User: What is the target, and where does the binder sit on it?

Reply: It is a RES superfamily protein from Solitalea, possibly just one domain of it. The site combines a helical surface with a neighboring strand and loops. Every effect on binding described here, like every structure, is computed rather than measured in a laboratory.

User: The binder is a nanobody, numbered sequentially along its chain rather than by an antibody scheme.

Target sequence: MNIYRISRNPVINNASVEGRWNLGGSYVKYASESRALACMENLVHMGGILPSADYYLLTIELPANYSCLVLKEDQLPKNWRTNLYYTRRLGDDWYEANESLILQVPSCVMSDEYNFLIHAKHEQFQQVRFKTTPFAFDFRVF

Starting nanobody: EVQLVESGGGLVQAGGSLRLSCVASGIILGNYLTAWYRQPPGNERDWVATIFRRSTLYADSVKGRFTVSRDNAKNTLYLQMNSLEPEDTATYYCWDLTHNIWGQGTLVTVSS

This is the structural model for those sequences.
């Protein structure tokens, strides 16, 4: 199964800054179920400004038997999109437990679509493969 | 087989207290995230509280009145409900996040 990350840094095994589902310093990376969603997840943070930096598309191949904890929107508080204390605590608890490679979460950007947190300290991480290709945003989306 | 069974619901007067129980089988609750949700009549399920490994978070509507606890020896999650209000009338559900398993619920009716 393939998931997709668009980023300036094509490394997936280092520490991350704080995100919606993680505390700062956690070894997690975010990917999306589609290239289009990965693009949208970047765009919402760019303030309508065409970036001048190089970006990369990581095509990430998960092992066939990957362990996953799936969160559905109806299992979260109604205000989960703004309740960052809740989502960060939930993600950190998953990370510290280290019982699955993937935490699959609802996208805050696109309803009924999912993002994936990849646990770089989980034992199955060594079975994760990825390819990096250059990525350019279409200027018309800015 | 993983099951969650709620109990302790019933009819109570406003200002009263109830303690709900959620007994798990097939899993050890102390290792997993669990939550209480409630569904008022004719409405969607609302989040009540979540117990994490090291902390507990509450919905604003119940904070200070409800307390979640866990008894690992009995493999049981509790919801202590104090100062009950008619707006607390609902079916209360226990949820295991890790296995995505809901209990069947227990009805709490708060009369004025």
């Amino acid at each position: 199964m393939n998931i997709y990350r668009i980023s300036r840094n094509p490394v997936i095994n280092n520490a991350s800054v704080e995100g919606r589902w993680n505390l700062g310093g956690s070894y997690v990376k975010y990917a999306s179920e589609s290239r289009a969603l990965a693009c949208m997840e970047n765009l919402v943070h760019m303030g309508g400004i065409l970036p001048s930096a190089d970006y990369y598309l990581l095509t990430i191949e998960l092992p066939a038997n990957y362990s996953c904890l799936v969160l559905k929107e109806d299992q979260l508080p109604k205000n989960w999109r703004t309740n960052l204390y809740y989502t960060r605590r939930l993600g950190d608890d998953w990370y510290e437990a280290n019982e699955s490679l993937i935490l699959q979460v609802p996208s805050c950007v696109m309803s009924d679509e999912y993002n994936f947190l990849i646990h770089a300290k989980h034992e199955q991480f060594q079975q994760v493969r990825f390819k990096t290709t250059p990525f350019a945003f279409d200027f018309r989306v800015f | 087989e993983v099951q969650l069974v709620e109990s302790g619901g019933g009819l109570v007067q406003a200002g009263g207290s109830l303690r709900l129980s959620c007994v798990a089988s097939g899993i050890i609750l102390g290792n997993y995230l669990t939550a209480w949700y409630r569904q008022p009549p004719g409405n969607e399920r609302d989040w009540v509280a979540t117990i994490f490994r090291r902390s507990t978070l509450y919905a604003d509507s119940v904070k200070g009145r409800f307390t979640v606890s866990r008894d690992n020896a009995k493999n049981t999650l509790y919801l202590q409900m104090n100062s009950l209000e008619p707006e607390d009338t609902a079916t209360y559900y226990c949820w295991d996040l890790t296995h995505n398993i809901w209990g069947q619920g227990t009805l709490v009716t708060v009369s004025s």

How do they meet?

Reply: The binder's CDR1 and CDR2 lie against the target's helical surface, around Tyr86, Arg89, Leu90 and Asp93. CDR3 touches target Leu71 and Gln75, while the framework reaches target Pro77 and Lys78. This design is the current lead, and each variant is built on and compared with whichever design leads at the time.

User: Estimate whether Leu57Phe, in the binder's CDR2, improves, impairs or maintains binding.

Reply: It is predicted to impair binding. Phenylalanine packs on target Tyr85, Tyr86 and Arg89 just as leucine does, while binder Arg53 loses a backbone hydrogen bond to target Asp93. The ring seems to add bulk without benefit, so leucine stays.

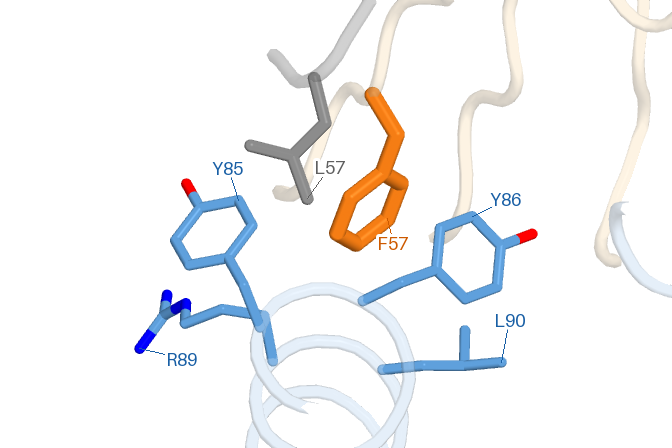
Leu57Phe by target Tyr85, Tyr86, Arg89 and Leu90, with the old side chain gray, the new one orange and target residues blue. In every panel, a dashed line is a polar contact in that particular model; only those that persist from model to model count as bonds in the text.

User: Tighter or looser binding after Phe52Glu, also in CDR2?

Reply: Much looser, by prediction. Phenylalanine rests on target Tyr86, Arg89, Leu90 and Asp93, whereas glutamate yields no reliable binding arrangement. Losing the ring and placing a negative charge near Asp93 are plausible causes. The edit is dropped.

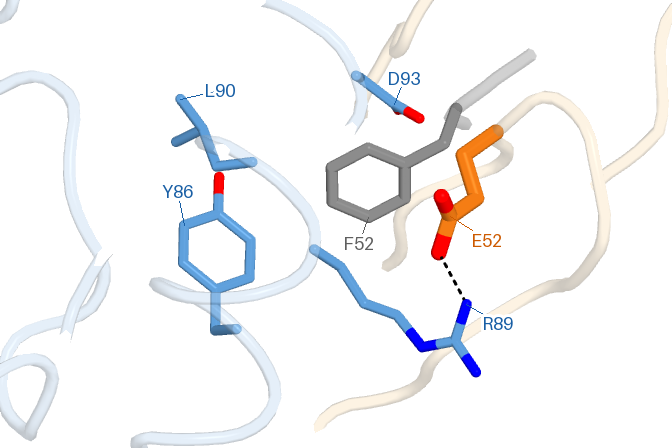
Phe52Glu with target Tyr86, Arg89, Leu90 and Asp93.

User: Does Thr98Arg, in CDR3, strengthen the binder's hold?

Reply: Yes, predicted binding strengthens. Threonine only grazes target Leu69, but arginine is long and positive enough to form a salt bridge with target Glu99, which binder Arg53 gives up. Binder Tyr32 also gains contact with target Ala97, and binder Leu33 a backbone hydrogen bond to Asp93. This variant becomes the current lead.

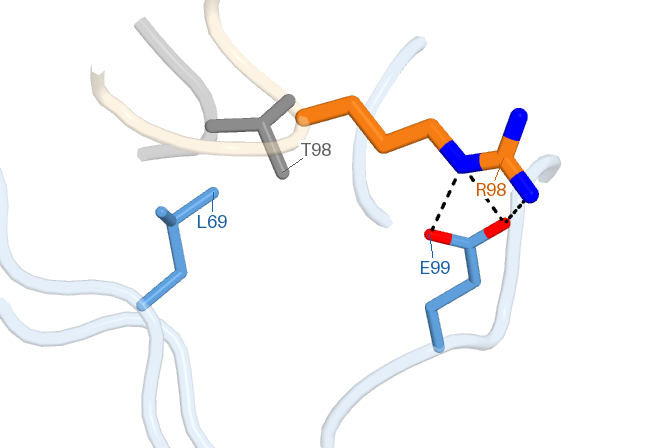
Thr98Arg with target Leu69 and Glu99.

User: Is Asn31Lys, in CDR1, likely to improve, impair or maintain binding?

Reply: It likely maintains binding. Asparagine just brushes target Asp93, lysine finds no lasting partner, and binder Leu33 loses its backbone bond to Asp93. A positive charge apparently adds little without an acid to pair with. The current lead is unchanged.

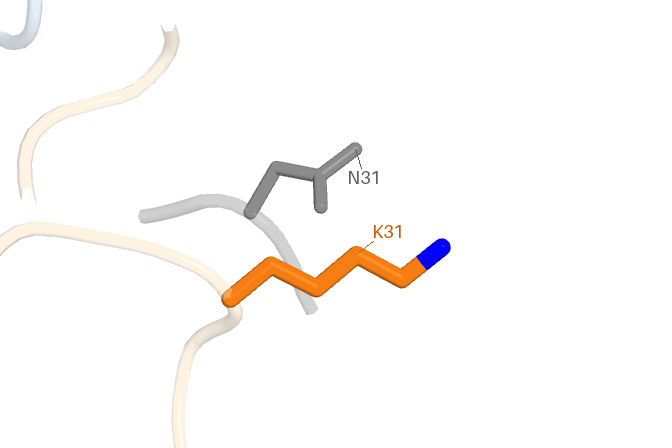
Asn31Lys, with no target residue near enough to draw.

User: Tighter or looser with Leu33Phe, further along CDR1?

Reply: Looser, in the prediction. Leucine packs on target Leu90 and Asp93, and its backbone bonds to Asp93. Phenylalanine keeps Leu90 and reaches Tyr86 but lets go of Asp93, which binder Phe52 now touches. With these neighbors, that seems a poor trade, and leucine stays.

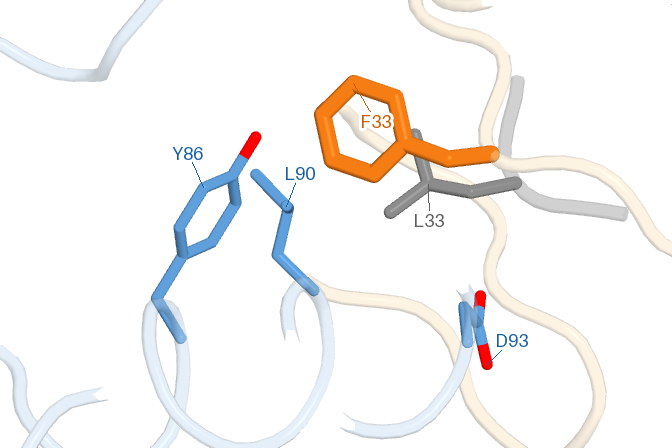
Leu33Phe with target Tyr86, Leu90 and Asp93.

User: Does Leu97Pro, in CDR3, strengthen binding?

Reply: No, predicted binding gets far weaker. Leucine packs on target Leu69 and Leu90. Proline instead touches target Gln75 and bonds to it through the backbone, and the whole binder shifts, losing CDR1 contacts with Ala97 and Asp93. This suggests leucine is a hydrophobic anchor, and it is retained.

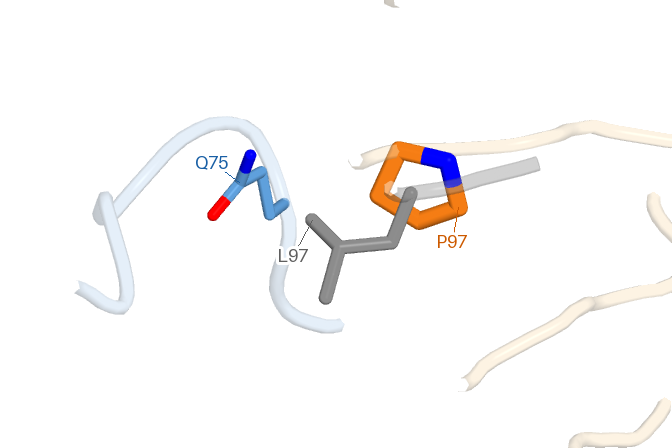
Leu97Pro by target Gln75, with the old binder laid onto the new pose.

User: What is your estimate for Phe52Ile?

Reply: It likely impairs binding. In the current lead, phenylalanine packs on target Tyr86 and Arg89, while isoleucine touches only Asp93. Hydrophobicity alone seems insufficient without the ring's flat face and reach, so the edit is not kept.

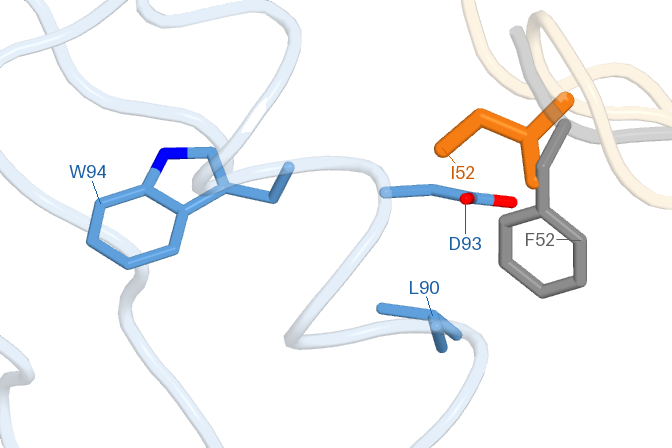
Phe52Ile by target Leu90, Asp93 and Trp94, with the old binder laid onto the new pose.

User: Tighter or looser after Asn100Glu, in CDR3?

Reply: The prediction is looser. Glutamate preserves asparagine's hydrogen bond to target Gln75 and adds a salt bridge to target Lys72. However, binder Leu97 leaves target Leu90, and CDR1 loses contacts with Ala97 and Asp93. The new charge pair may come at the expense of the fit elsewhere. Asparagine stays.

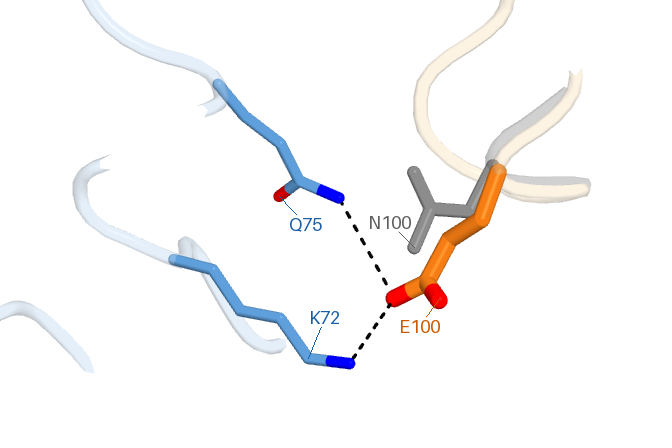
Asn100Glu by target Lys72 and Gln75, with the old binder laid onto the new pose.

User: Does Phe52Trp strengthen the hold?

Reply: No, it is expected to weaken it. Tryptophan retains target Arg89 but exchanges Tyr86 for Asp93. The larger ring may fit less well, and it makes no hydrogen bond to compensate. The current lead stands.

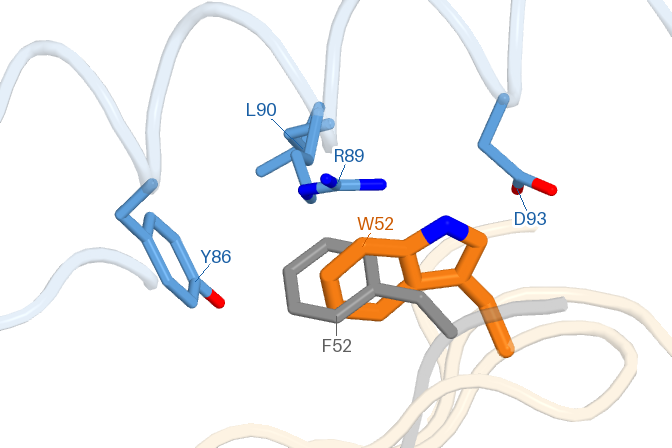
Phe52Trp with target Tyr86, Arg89, Leu90 and Asp93.

User: Would Asn100Val improve, impair or maintain binding?

Reply: It likely impairs binding. Valine's side chain cannot make asparagine's hydrogen bond to target Gln75, and only skims Val70 and Gln75. Together with the glutamate result, this suggests a compact, neutral, polar residue suits the spot. Asparagine remains.

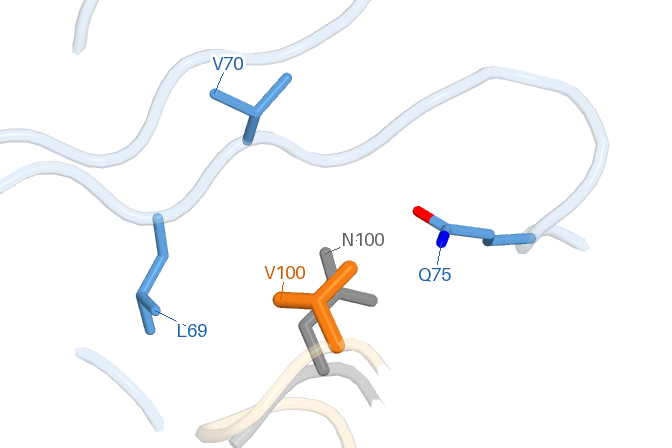
Asn100Val with target Leu69, Val70 and Gln75.

User: Tighter or looser after Tyr32Arg, in CDR1?

Reply: Tighter, as modelled. Tyrosine packs only on target Ala97. Arginine keeps that contact, lies against Asp93 and forms salt bridges with Asp93 and Glu99, so its charge appears well matched to this acidic patch. Framework Tyr37 also gains a hydrogen bond to the backbone of target Leu76. The current lead now carries Thr98Arg/Tyr32Arg.

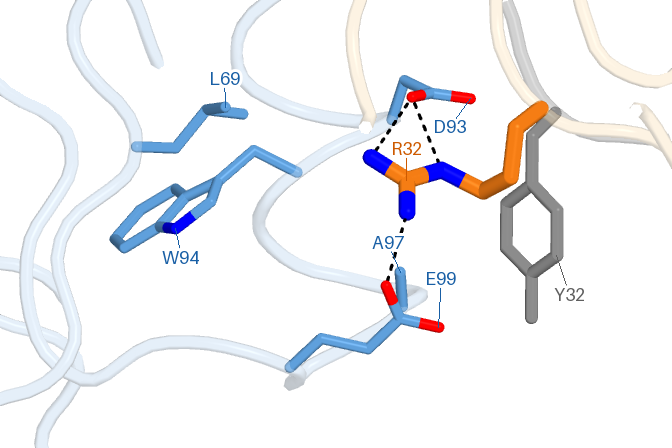
Tyr32Arg with target Leu69, Asp93, Trp94, Ala97 and Glu99.

User: On this background, does Leu57Phe strengthen binding?

Reply: No, predicted binding weakens again. Leucine here packs on target Tyr85 and Tyr86, and phenylalanine adds Arg89, but binder Phe52 swaps Tyr86 for Asp93. On both backgrounds the ring seems to disturb its CDR2 neighbors, so leucine stays.

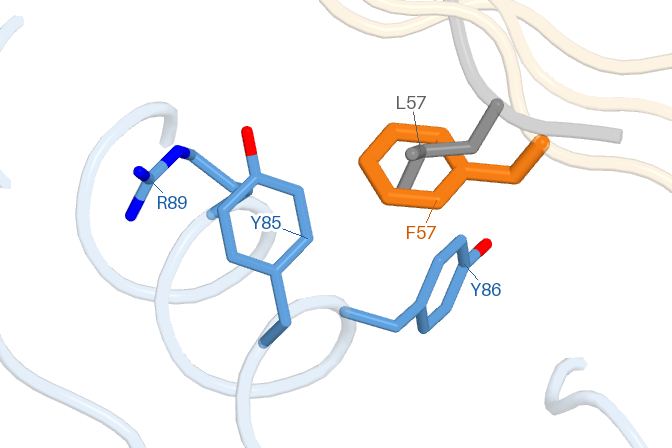
Leu57Phe with target Tyr85, Tyr86 and Arg89.

User: Estimate the effect of Leu97Ala.

Reply: It likely impairs binding severely. Alanine is too short to replace leucine against target Leu69 and Leu90, and makes no stable contact. Binder Arg32 also loses target Ala97 and Glu99. As with proline, removing this hydrophobic side chain appears to unsettle its surroundings. The edit is discarded.

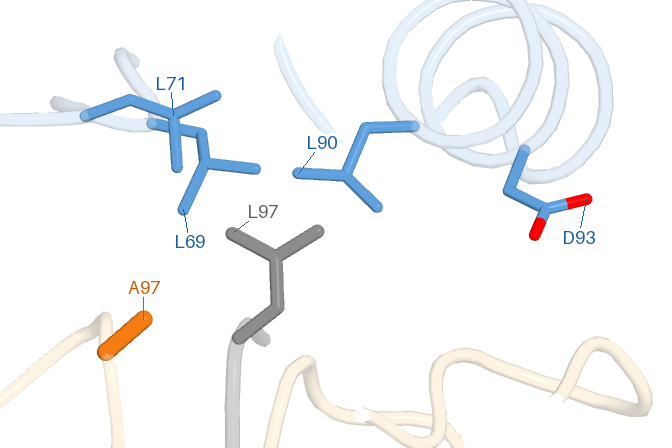
Leu97Ala with target Leu69, Leu71, Leu90 and Asp93.

User: Tighter or looser after Arg98Phe?

Reply: Looser, by prediction. Phenylalanine packs on target Leu69, Trp94 and Ala97, but the salt bridge to Glu99 disappears, and binder Arg32 loses Asp93 and Ala97. The charge pairing seems worth more here than added hydrophobic contact, so arginine stays.

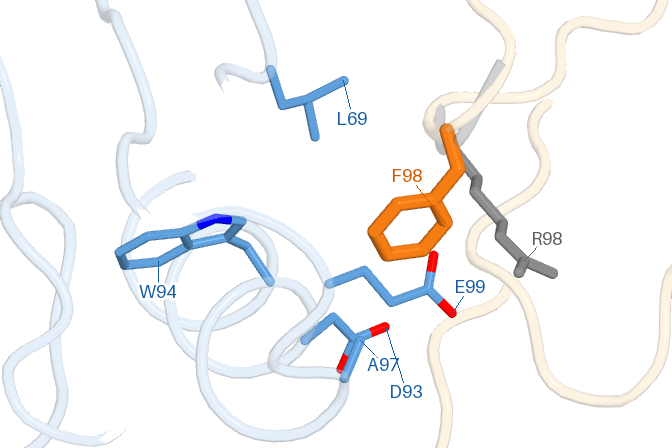
Arg98Phe with target Leu69, Asp93, Trp94, Ala97 and Glu99.

User: Does Arg32Thr strengthen the hold?

Reply: No, computed binding gets weaker. Short, uncharged threonine has no persistent target contact, giving up the salt bridges to Asp93 and Glu99. Binder Leu33 also loses target Leu90 and its backbone bond to Asp93. Reach and positive charge both seem to matter, and arginine is kept.

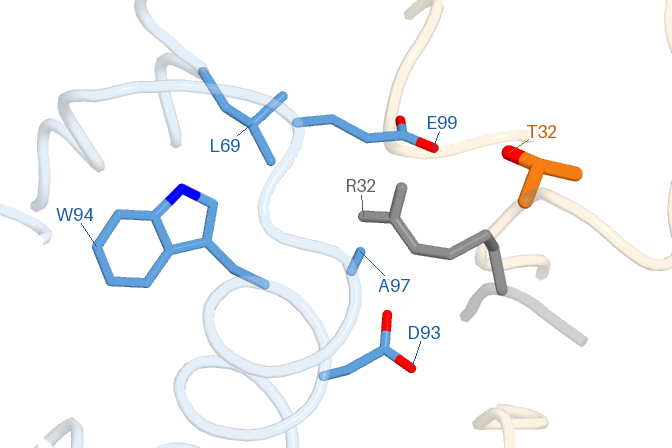
Arg32Thr with target Leu69, Asp93, Trp94, Ala97 and Glu99.

User: Estimate whether Phe52Tyr improves, impairs or maintains binding.

Reply: It likely improves binding. The ring keeps target Arg89, leaves Tyr86 and packs on Asp92 and Asp93, with hydrogen bonds to Asp92 and the backbone of Asp93. Binder Leu33 loses its backbone bond to Asp93 but gains Arg89. Tyrosine's hydroxyl on a ring of unchanged size probably explains its advantage over the other residues tried here. The edit joins the current lead.

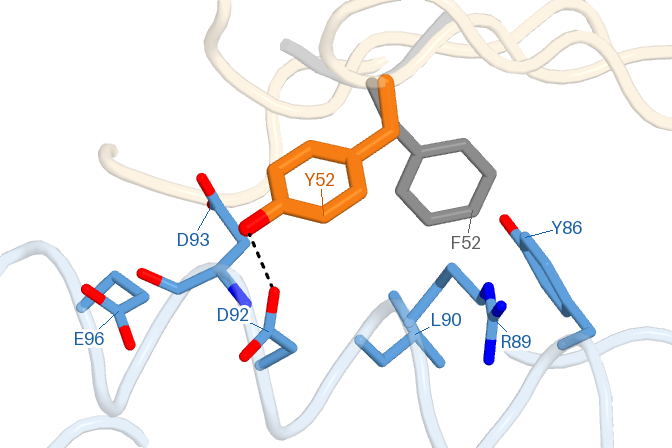
Phe52Tyr with target Tyr86, Arg89, Leu90, Asp92, Asp93 and Glu96.

User: With that in place, tighter or looser after Leu33Phe?

Reply: Tighter is the prediction this time. Phenylalanine keeps leucine's contacts with target Arg89, Leu90 and Asp93 and adds Tyr86. Binder Tyr37 replaces binder Thr50 as Tyr86's hydrogen-bond partner, and binder Ser55 bonds to Arg89.

Earlier, this edit cost a backbone bond to Asp93, which the current lead already lacks. Tyr52 may also have left room at Tyr86. Both Tyr32Arg and Phe52Tyr have arrived since, however, so neither alone can be credited. The edit is kept.

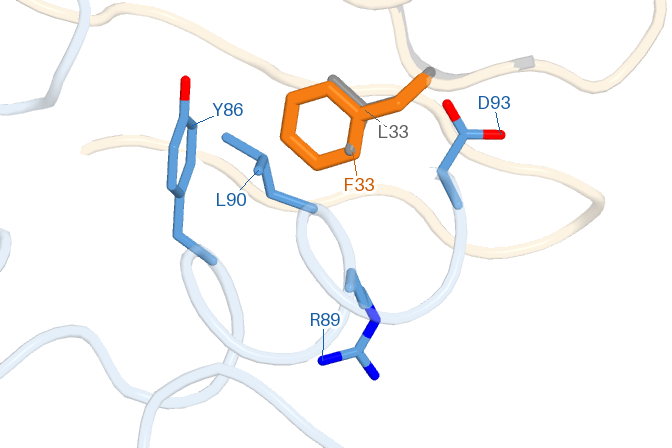
Leu33Phe with target Tyr86, Arg89, Leu90 and Asp93.

User: Which design is best overall?

Reply: The one carrying Tyr32Arg/Leu33Phe/Phe52Tyr/Thr98Arg. It is predicted to bind far better than the start, with a confidently modelled interface.

Final nanobody: EVQLVESGGGLVQAGGSLRLSCVASGIILGNRFTAWYRQPPGNERDWVATIYRRSTLYADSVKGRFTVSRDNAKNTLYLQMNSLEPEDTATYYCWDLRHNIWGQGTLVTVSS

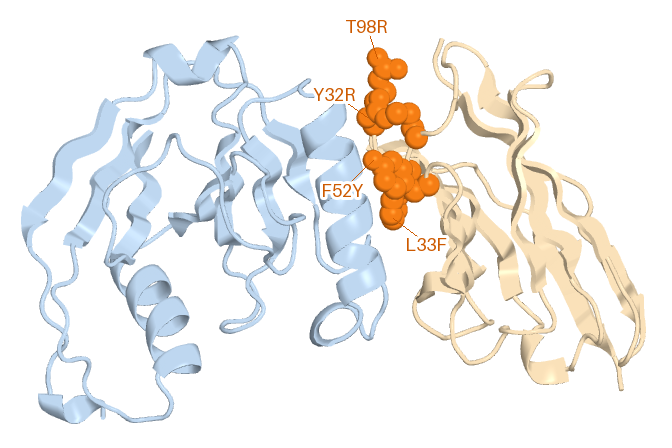
The final complex, with the target pale blue, the binder pale orange and side chains differing from the start as orange spheres.

User: What does this target want from a binder?

Reply: The predictions favor long, positive side chains at the target's acidic patch: binder Arg32 pairs with Asp93 and Glu99, and Arg98 with Glu99. They favor Leu97 as a hydrophobic anchor on target Leu69 and Leu90. Along the helical surface, they prefer Tyr52 for its packing and hydrogen bonds at Asp92 and Asp93, Leu57 against Tyr85 and Tyr86, and Phe33 across Tyr86, Arg89 and Leu90, though Phe33 helps only on the background containing Arg32 and Tyr52.

At target Val70 and Gln75, they favor the neutral, polar Asn100. Binder Tyr37, Asp46, Trp47, Trp95 and Trp102 also meet the target loop from Gln75 to Lys78, but no variant tests them.

The predictions argue most strongly against glutamate at binder position 52 and proline or alanine at 97. They also disfavor isoleucine or tryptophan at 52, phenylalanine at 57 or 98, threonine at 32, and glutamate or valine at 100. A new contact tends to be favored when it fits with those around it, so an edit that disappoints can be worth revisiting once its neighbors change.